User: The target is the tail assembly chaperone from Proteiniclasticum.

Target sequence: MAKVYDIVNRLKNEKPIIKLTEDRSFQVYTSKNSAILIKGIAEDKDIDEFKRIDMIIEAGLGKEALDLVNELELTIPELTIIVNAIMAAISDIELEEMEKLADEEVKKQRKK

Starting minibinder: SEEDLELLAFLTVNMRKFGPFLDSIVEVRESGASEEERERLMDAFKAYMGNWTEEDQEEYEEILARLEEEAQ

A model of the two together, with the target as the first chain:
Amino acid sequence: MAKVYDIVNRLKNEKPIIKLTEDRSFQVYTSKNSAILIKGIAEDKDIDEFKRIDMIIEAGLGKEALDLVNELELTIPELTIIVNAIMAAISDIELEEMEKLADEEVKKQRKK
Amino acid sequence: SEEDLELLAFLTVNMRKFGPFLDSIVEVRESGASEEERERLMDAFKAYMGNWTEEDQEEYEEILARLEEEAQ
Repeated sequence: MAKVYDIVNRLKNEKPIIKLTEDRSFQVYTSKNSAILIKGIAEDKDIDEFKRIDMIIEAGLGKEALDLVNELELTIPELTIIVNAIMAAISDIELEEMEKLADEEVKKQRKK
Repeated sequence: SEEDLELLAFLTVNMRKFGPFLDSIVEVRESGASEEERERLMDAFKAYMGNWTEEDQEEYEEILARLEEEAQ
């Protein structure tokens, strides 16, 4: 009978994990090389906005995760959550906090 | 919907702003910087992300206008 040694708390913050479905989870690539790739994708003004989302998901979570996202046919708000989760994981802040930054700025723009 | 397009445009600007800090964020994580140093960097980053310049606002409006035209 196999004994489970749960060491998750001792491995925390080395590789963040994003859970896309109840049974599908992916590690976030937080290496310097991955950061350079994501930075280039994020800063390139010529990339279509939907294509940029796909490229960020692949760079941050890998090809398998991108394929799953495409199979799920997610809405724009759902895709935004995933991208915000990737950015939050790389930044080591909570997803809720990352989403709060975005929401506050949208509210400011609507008041003008 | 208009809200969806606004969210897309907003996300795009935020991703672009996120880029310049990526090296710093990764470097702080990998270097073992003190919790105080990490907190100061993150506070500065959050303030930067939450306070758009005129250039950020112009980019948002340009992206949104393009998305609205494409949606017609």

Advisor: All structures and effects here come from a structure prediction model, so real binding may differ.

User: Round 1 makes L8M in the binder's first helix. What happens?

Advisor: It is predicted to be neutral. L8 rests against target F50, while the longer, more flexible methionine also reaches target E49, I53 and I76. The wider reach brings no advantage, so the starting design remains the running best.

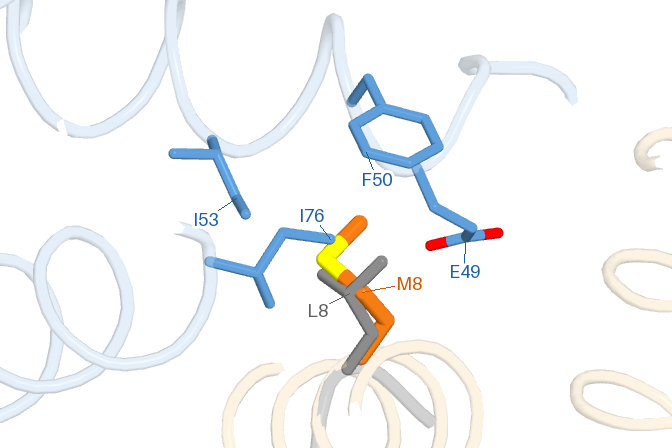
L8M beside target E49, F50, I53 and I76, with the old side chain gray, the new one orange and target residues blue. The close-ups each come from a single predicted structure, whose polar contacts are dashed; the description keeps to bonds found in a majority of the models.

User: What about L22K in helix 1 with M49L in helix 2?

Advisor: The pair ranks far worse and is dropped. L22 lies against target I38 and K39, whereas lysine shifts to target A35 and I90. Position 49 only grazes the target with either side chain. Binder L11 also loses target I53, and binder G50 its backbone hydrogen bond to target K108. Putting a charge among nonpolar residues is a plausible cause, though the two mutations aren't separated.

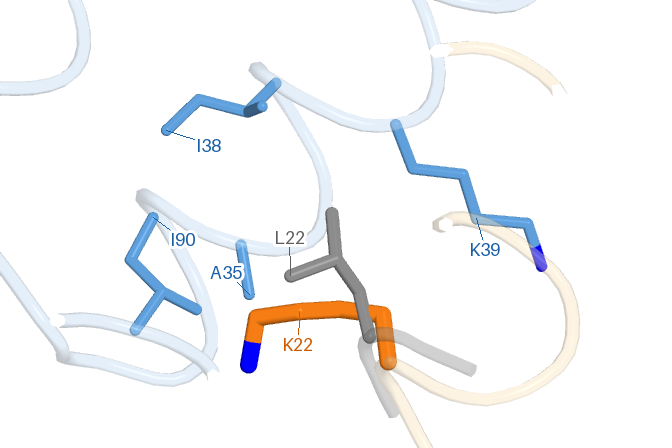
L22K with target A35, I38, K39 and I90.

User: And L8I?

Advisor: The ranking hardly moves, and leucine stays. Isoleucine keeps target F50 and adds E49 and I76, while binder D4 and L7 lose touch with target P77 and T80, respectively. Position 8 seems to accept differently shaped hydrophobic side chains.

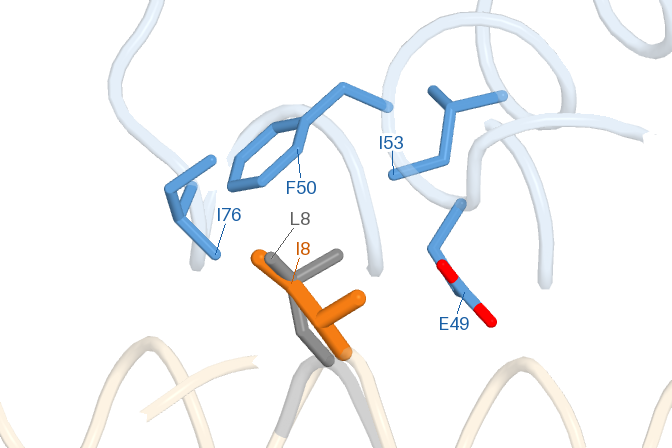
L8I with target E49, F50, I53 and I76.

User: Round 4 combines Q57R and R66K, both in helix 3.

Advisor: Together they are predicted to be neutral, and neither is kept. R57 hydrogen bonds to target Q109 just as glutamine does, but K66 gives up the arginine's salt bridge to target E49. Elsewhere, binder F18 gains target S91, and binder R16 comes near the like charges of target K45 and R52.

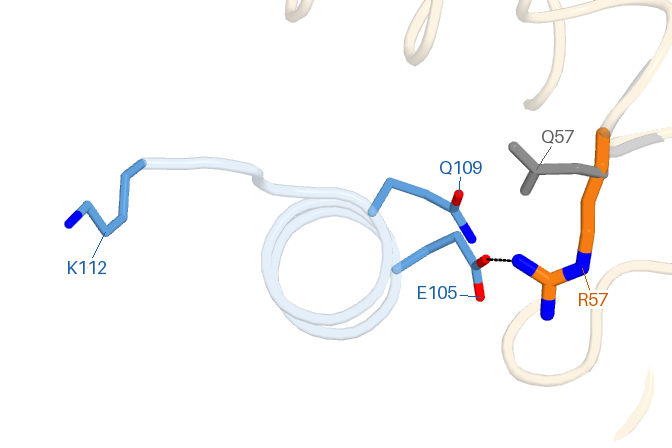
Q57R with target E105, Q109 and K112.

User: What does R66K do alone?

Advisor: It ranks level with the running best, which stands. The shorter lysine again has no lasting contact with the target, and binder F18 again picks up target S91. The salt bridge to target E49 therefore looks dispensable, as solvent-exposed ion pairs often are.

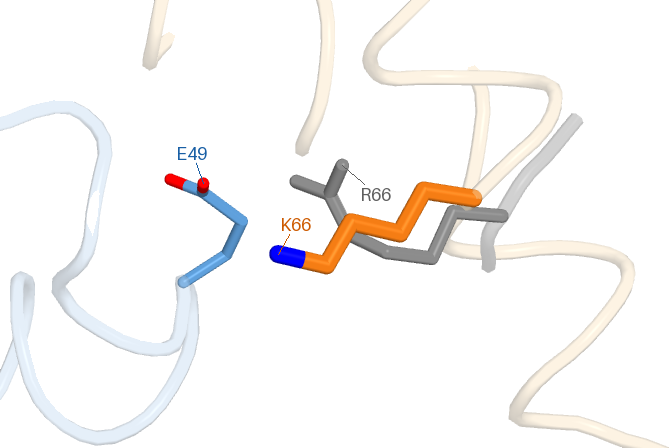
R66K with target E49.

User: How does I25V in helix 1 fare?

Advisor: The prediction is neutral, so it isn't adopted. Valine is one carbon smaller but still meets target S91, and binder F45 gains target I93. A smaller branched side chain appears sufficient here.

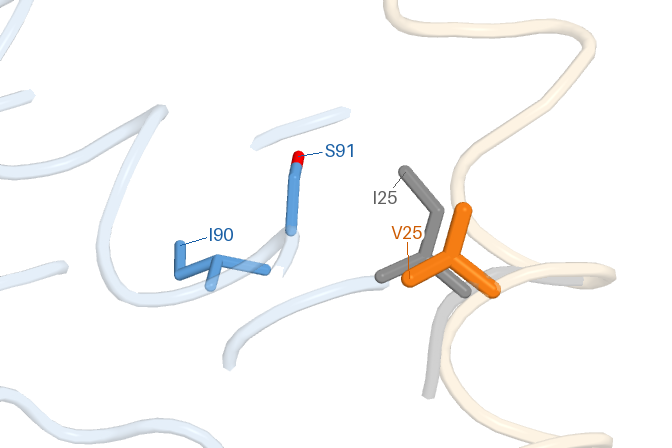
I25V with target I90 and S91.

User: Next is F18I, in the same helix.

Advisor: It ranks neither better nor worse, and F18 stays. Isoleucine retains the contact with target M87 and adds M98. Binder F45 gains target S91 as binder L7 loses target T80. This methionine-lined patch apparently doesn't require an aromatic ring.

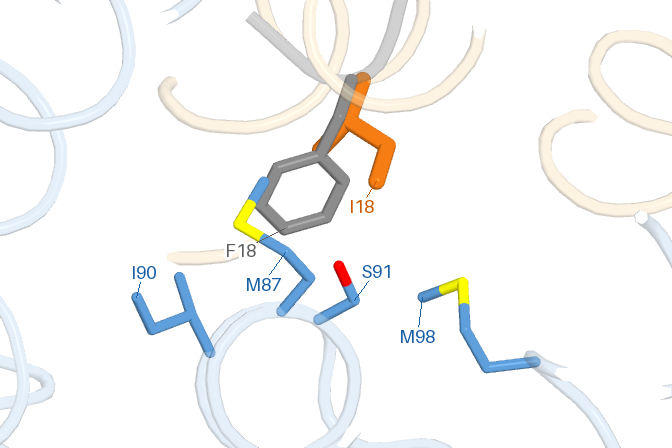
F18I with target M87, I90, S91 and M98.

User: Round 8 pairs P20E in helix 1 with W52F in the loop after helix 2.

Advisor: This ranks better and becomes the running best. P20 only brushes target K39 and E43, whereas E20 makes a backbone hydrogen bond with target E43, and neighboring G19 gains one with target K39. Replacing proline restores a backbone NH and may let the helix settle closer. W52 lies against target E105 and Q109, while F52 leaves Q109 and adds a backbone hydrogen bond with E105. Either mutation could be responsible.

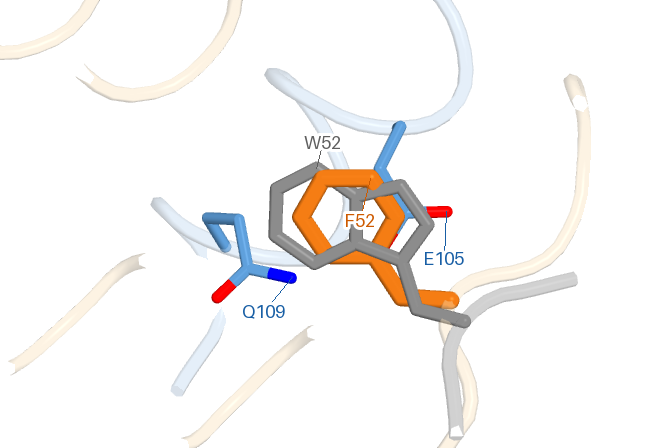
W52F with target E105 and Q109.

User: On that design, what do L8G and R66K do?

Advisor: They are predicted to be neutral and aren't carried forward. Glycine abandons target E49 and F50, just skimming I76, and K66 loses the salt bridge to target E49. Binder T12 now hydrogen bonds to that glutamate, but the backbone bonds of binder E20 and G50 disappear. Even removing the side chain at position 8 seems tolerated.

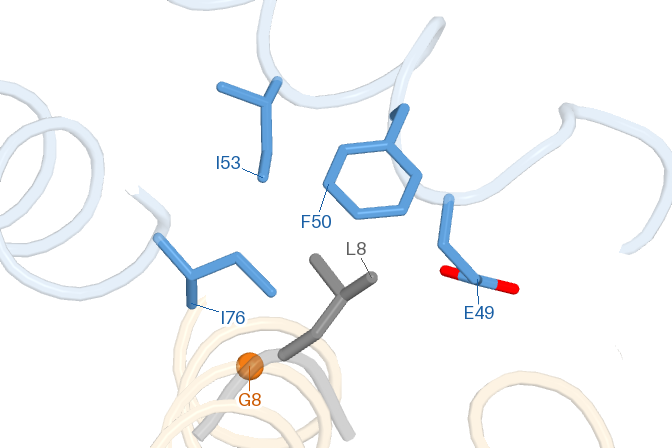
L8G with target E49, F50, I53 and I76.

User: How about L11V in helix 1 with F52A in the loop?

Advisor: There is no real change in rank, so both are set aside. L11 spans target I53, T80 and V83, but valine reaches only T80. A52 loses the backbone bond to target E105 and makes only faint contact with E105 and Q109. Binder L8 takes over target I53 and binder T12 hydrogen bonds to target E49, which may offset the losses.

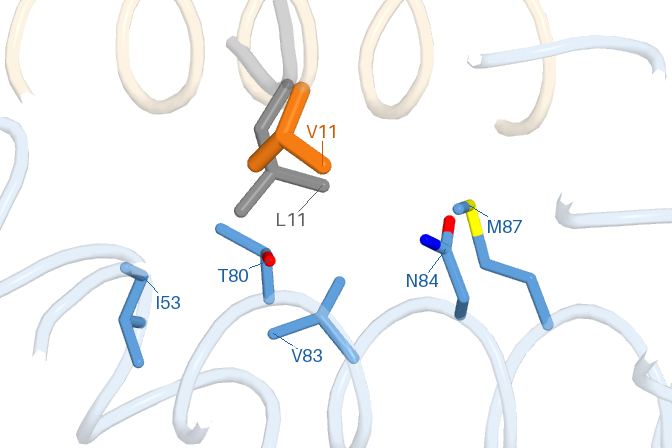
L11V with target I53, T80, V83, N84 and M87.

User: Round 11 is E30D, toward the end of helix 1.

Advisor: A neutral result is predicted, and E30 remains. Glutamate has only a glancing contact with target K32, and the shorter aspartate has no stable one. There seems to be little to lose at this edge.

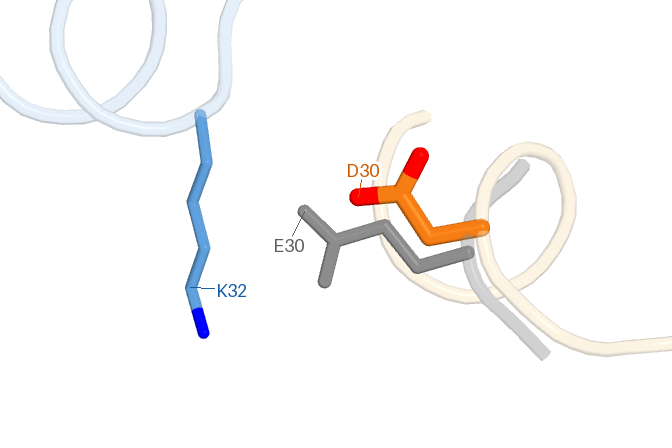
E30D with target K32.

User: What if F10N and E30L are made together in helix 1?

Advisor: The design ranks far worse and is discarded. The model can no longer place the binder reliably, so new contacts can't be read. In the running best, F10 lies against target E105 and V106, while E30 is peripheral. Trading a large nonpolar ring for a small polar amide is the likelier cause, but E30L may contribute.

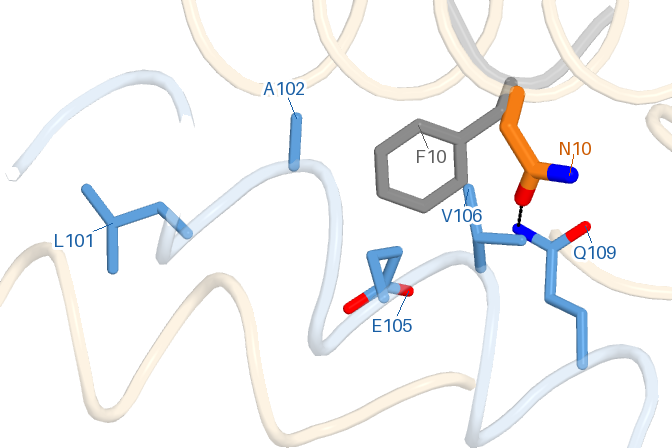
F10N with target L101, A102, E105, V106 and Q109.

User: And E30S by itself?

Advisor: It ranks alongside the running best without replacing it. Serine loses the faint contact with target K32, while binder E3 gains target R110 and binder T12 hydrogen bonds to target E49. Position 30 appears not to need a negative charge, which adds to the suspicion on F10N.

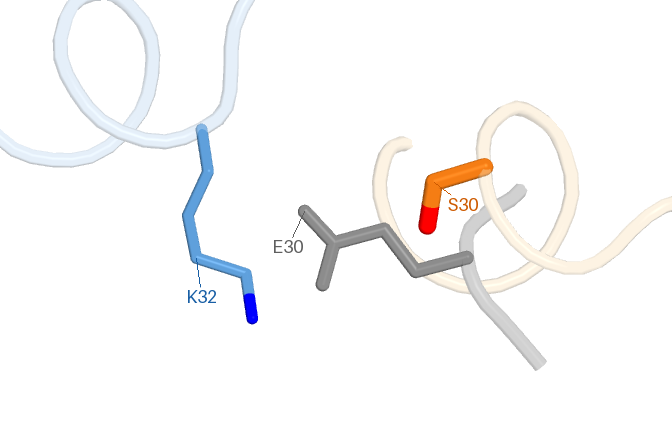
E30S with target K32.

User: Round 14 brings E6I in helix 1 and K46N in helix 2.

Advisor: The combination is predicted to be neutral and isn't kept. I6 exchanges the glutamate's salt bridge to target R110 for contact with target E105 and Q109, and binder E3 takes over the bridge. K46 runs along target E97 and L101, but the shorter asparagine only grazes I93 and E97. Binder F10 also loses target V106. Gains and losses may be cancelling.

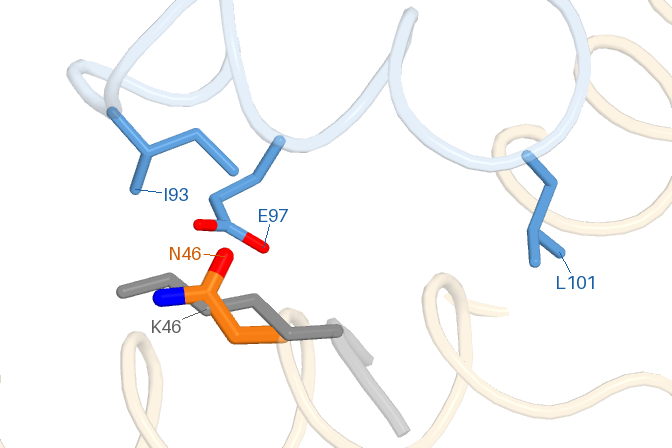
K46N with target I93, E97 and L101.

User: What does F52L do in the loop?

Advisor: It is predicted to be beneficial, giving a new running best. Leucine lacks the backbone hydrogen bond that F52 makes with target E105, but it nestles against both E105 and Q109, and binder M49 now engages target L101. A medium aliphatic side chain may fit the carbon stems of these polar residues better than a rigid ring. Here a single mutation accounts for the gain.

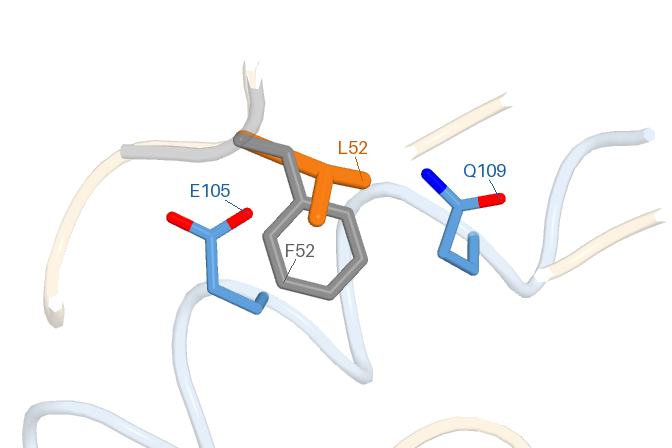
F52L with target E105 and Q109.

User: From there, how does Y60Q in helix 3 do?

Advisor: The rank is essentially unchanged, so tyrosine stays. Y60 leans on target Q109, whereas glutamine hydrogen bonds to it, and binder D4 regains target P77. Either way of meeting Q109 seems adequate.

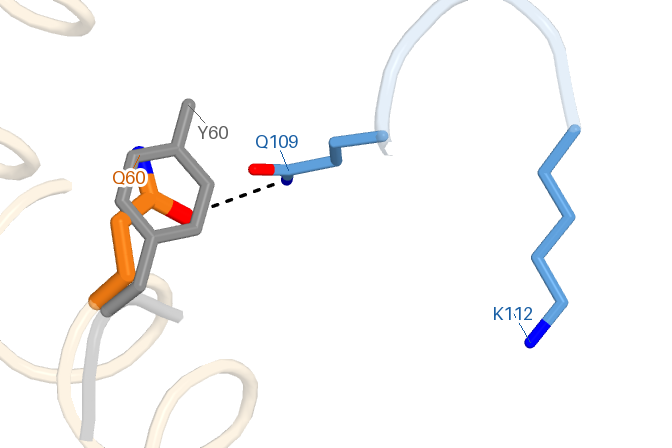
Y60Q with target Q109 and K112.

User: Round 17 combines L22M with K46N.

Advisor: This ranks far worse, and both are rejected. Methionine keeps the leucine's contacts with target A35, I38 and K39 and adds I90. N46 loses the salt bridge to target E97 and most of its contact with L101. K46N is tolerated alongside E6I in round 14, which points toward L22M, perhaps through a need for leucine's shape. However, the background differs, and the contacts at position 22 don't explain the drop.

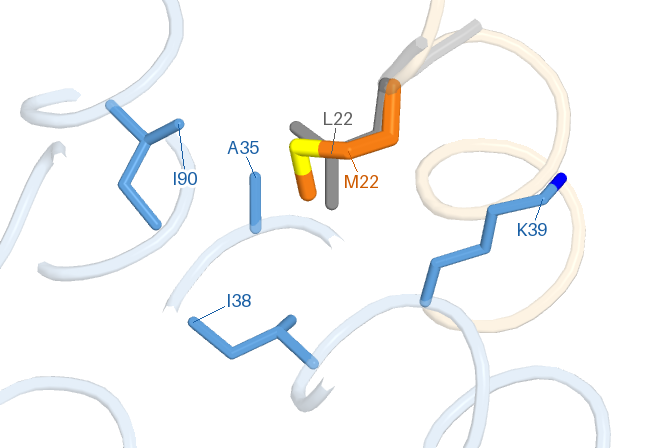
L22M with target A35, I38, K39 and I90.

User: What about L7F, near the start of helix 1?

Advisor: It is predicted to be deleterious, so L7 is retained. Both side chains sit against target P77, and the ring finds no new partner, while binder M49 loses target L101. The extra bulk may disturb how the binder sits, though the local contacts don't show it.

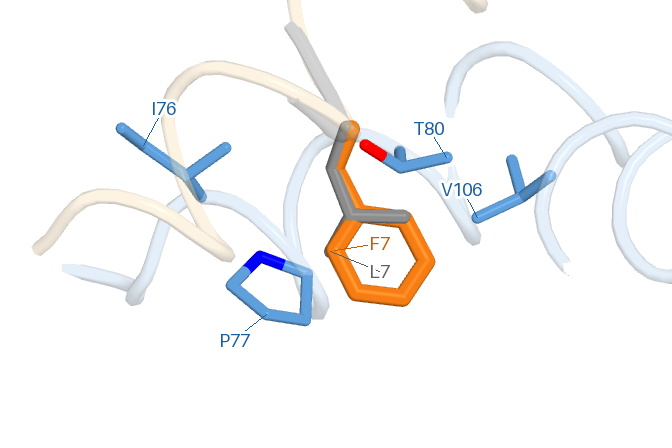
L7F with target I76, P77, T80 and V106.

User: And L7R with M42L in helix 2?

Advisor: The pair ranks worse, leaving the running best in place. Arginine still meets target P77, but brings a charge to a nonpolar ring. M42 lightly touches target S91 and I93, and leucine only I93. Binder Y60 loses target Q109. Both replacements of L7 are larger than leucine, so size may matter, although M42L could share the blame.

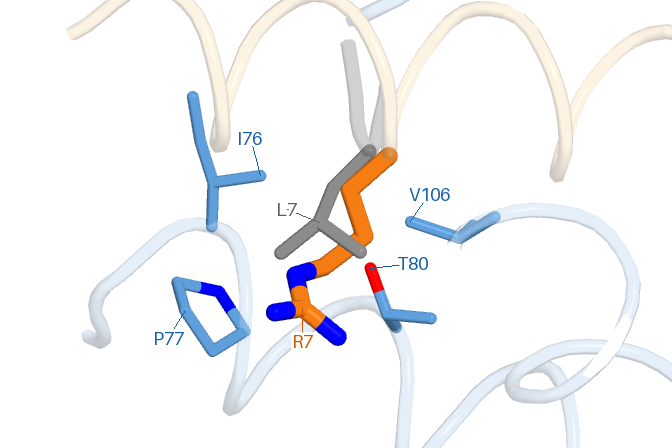
L7R with target I76, P77, T80 and V106.

User: Which design is best overall?

Advisor: The one from round 15, which differs from the start by P20E and W52L. It ranks far better than the starting design, and its interface is predicted with confidence.

Final sequence: SEEDLELLAFLTVNMRKFGEFLDSIVEVRESGASEEERERLMDAFKAYMGNLTEEDQEEYEEILARLEEEAQ

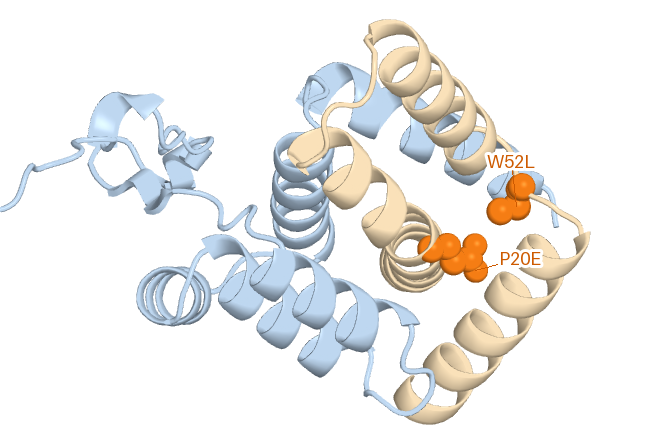
The final complex, with the target pale blue, the binder pale orange and side chains that differ from the start as orange spheres.

User: What does this target want from a binder?

Advisor: The predictions favor a long hydrophobic face on helix 1. Binder L7 meets target P77, F10 meets A102, E105 and V106, and L22 meets A35, I38 and K39. These positions look the most sensitive, although the evidence for 10 and 22 comes from paired mutations. Between them, binder L11, M15 and F18 cover target I53, I56, V83 and M87, with smaller hydrophobic residues tolerated at 11 and 18 and position 15 untested.

The favored design also has glutamate in place of proline at 20, with backbone hydrogen bonds to target K39 and E43 nearby, and leucine at 52 against target E105 and Q109. Binder K46 pairs with target E97 and is prudent to keep. Positions 8, 25, 57, 60 and 66 accept the alternatives tried, and 30 accepts small polar residues.

The predictions argue against bulkier side chains at 7, a small polar residue at 10, and lysine or methionine at 22. They favor well-fitted nonpolar side chains over simply adding contacts.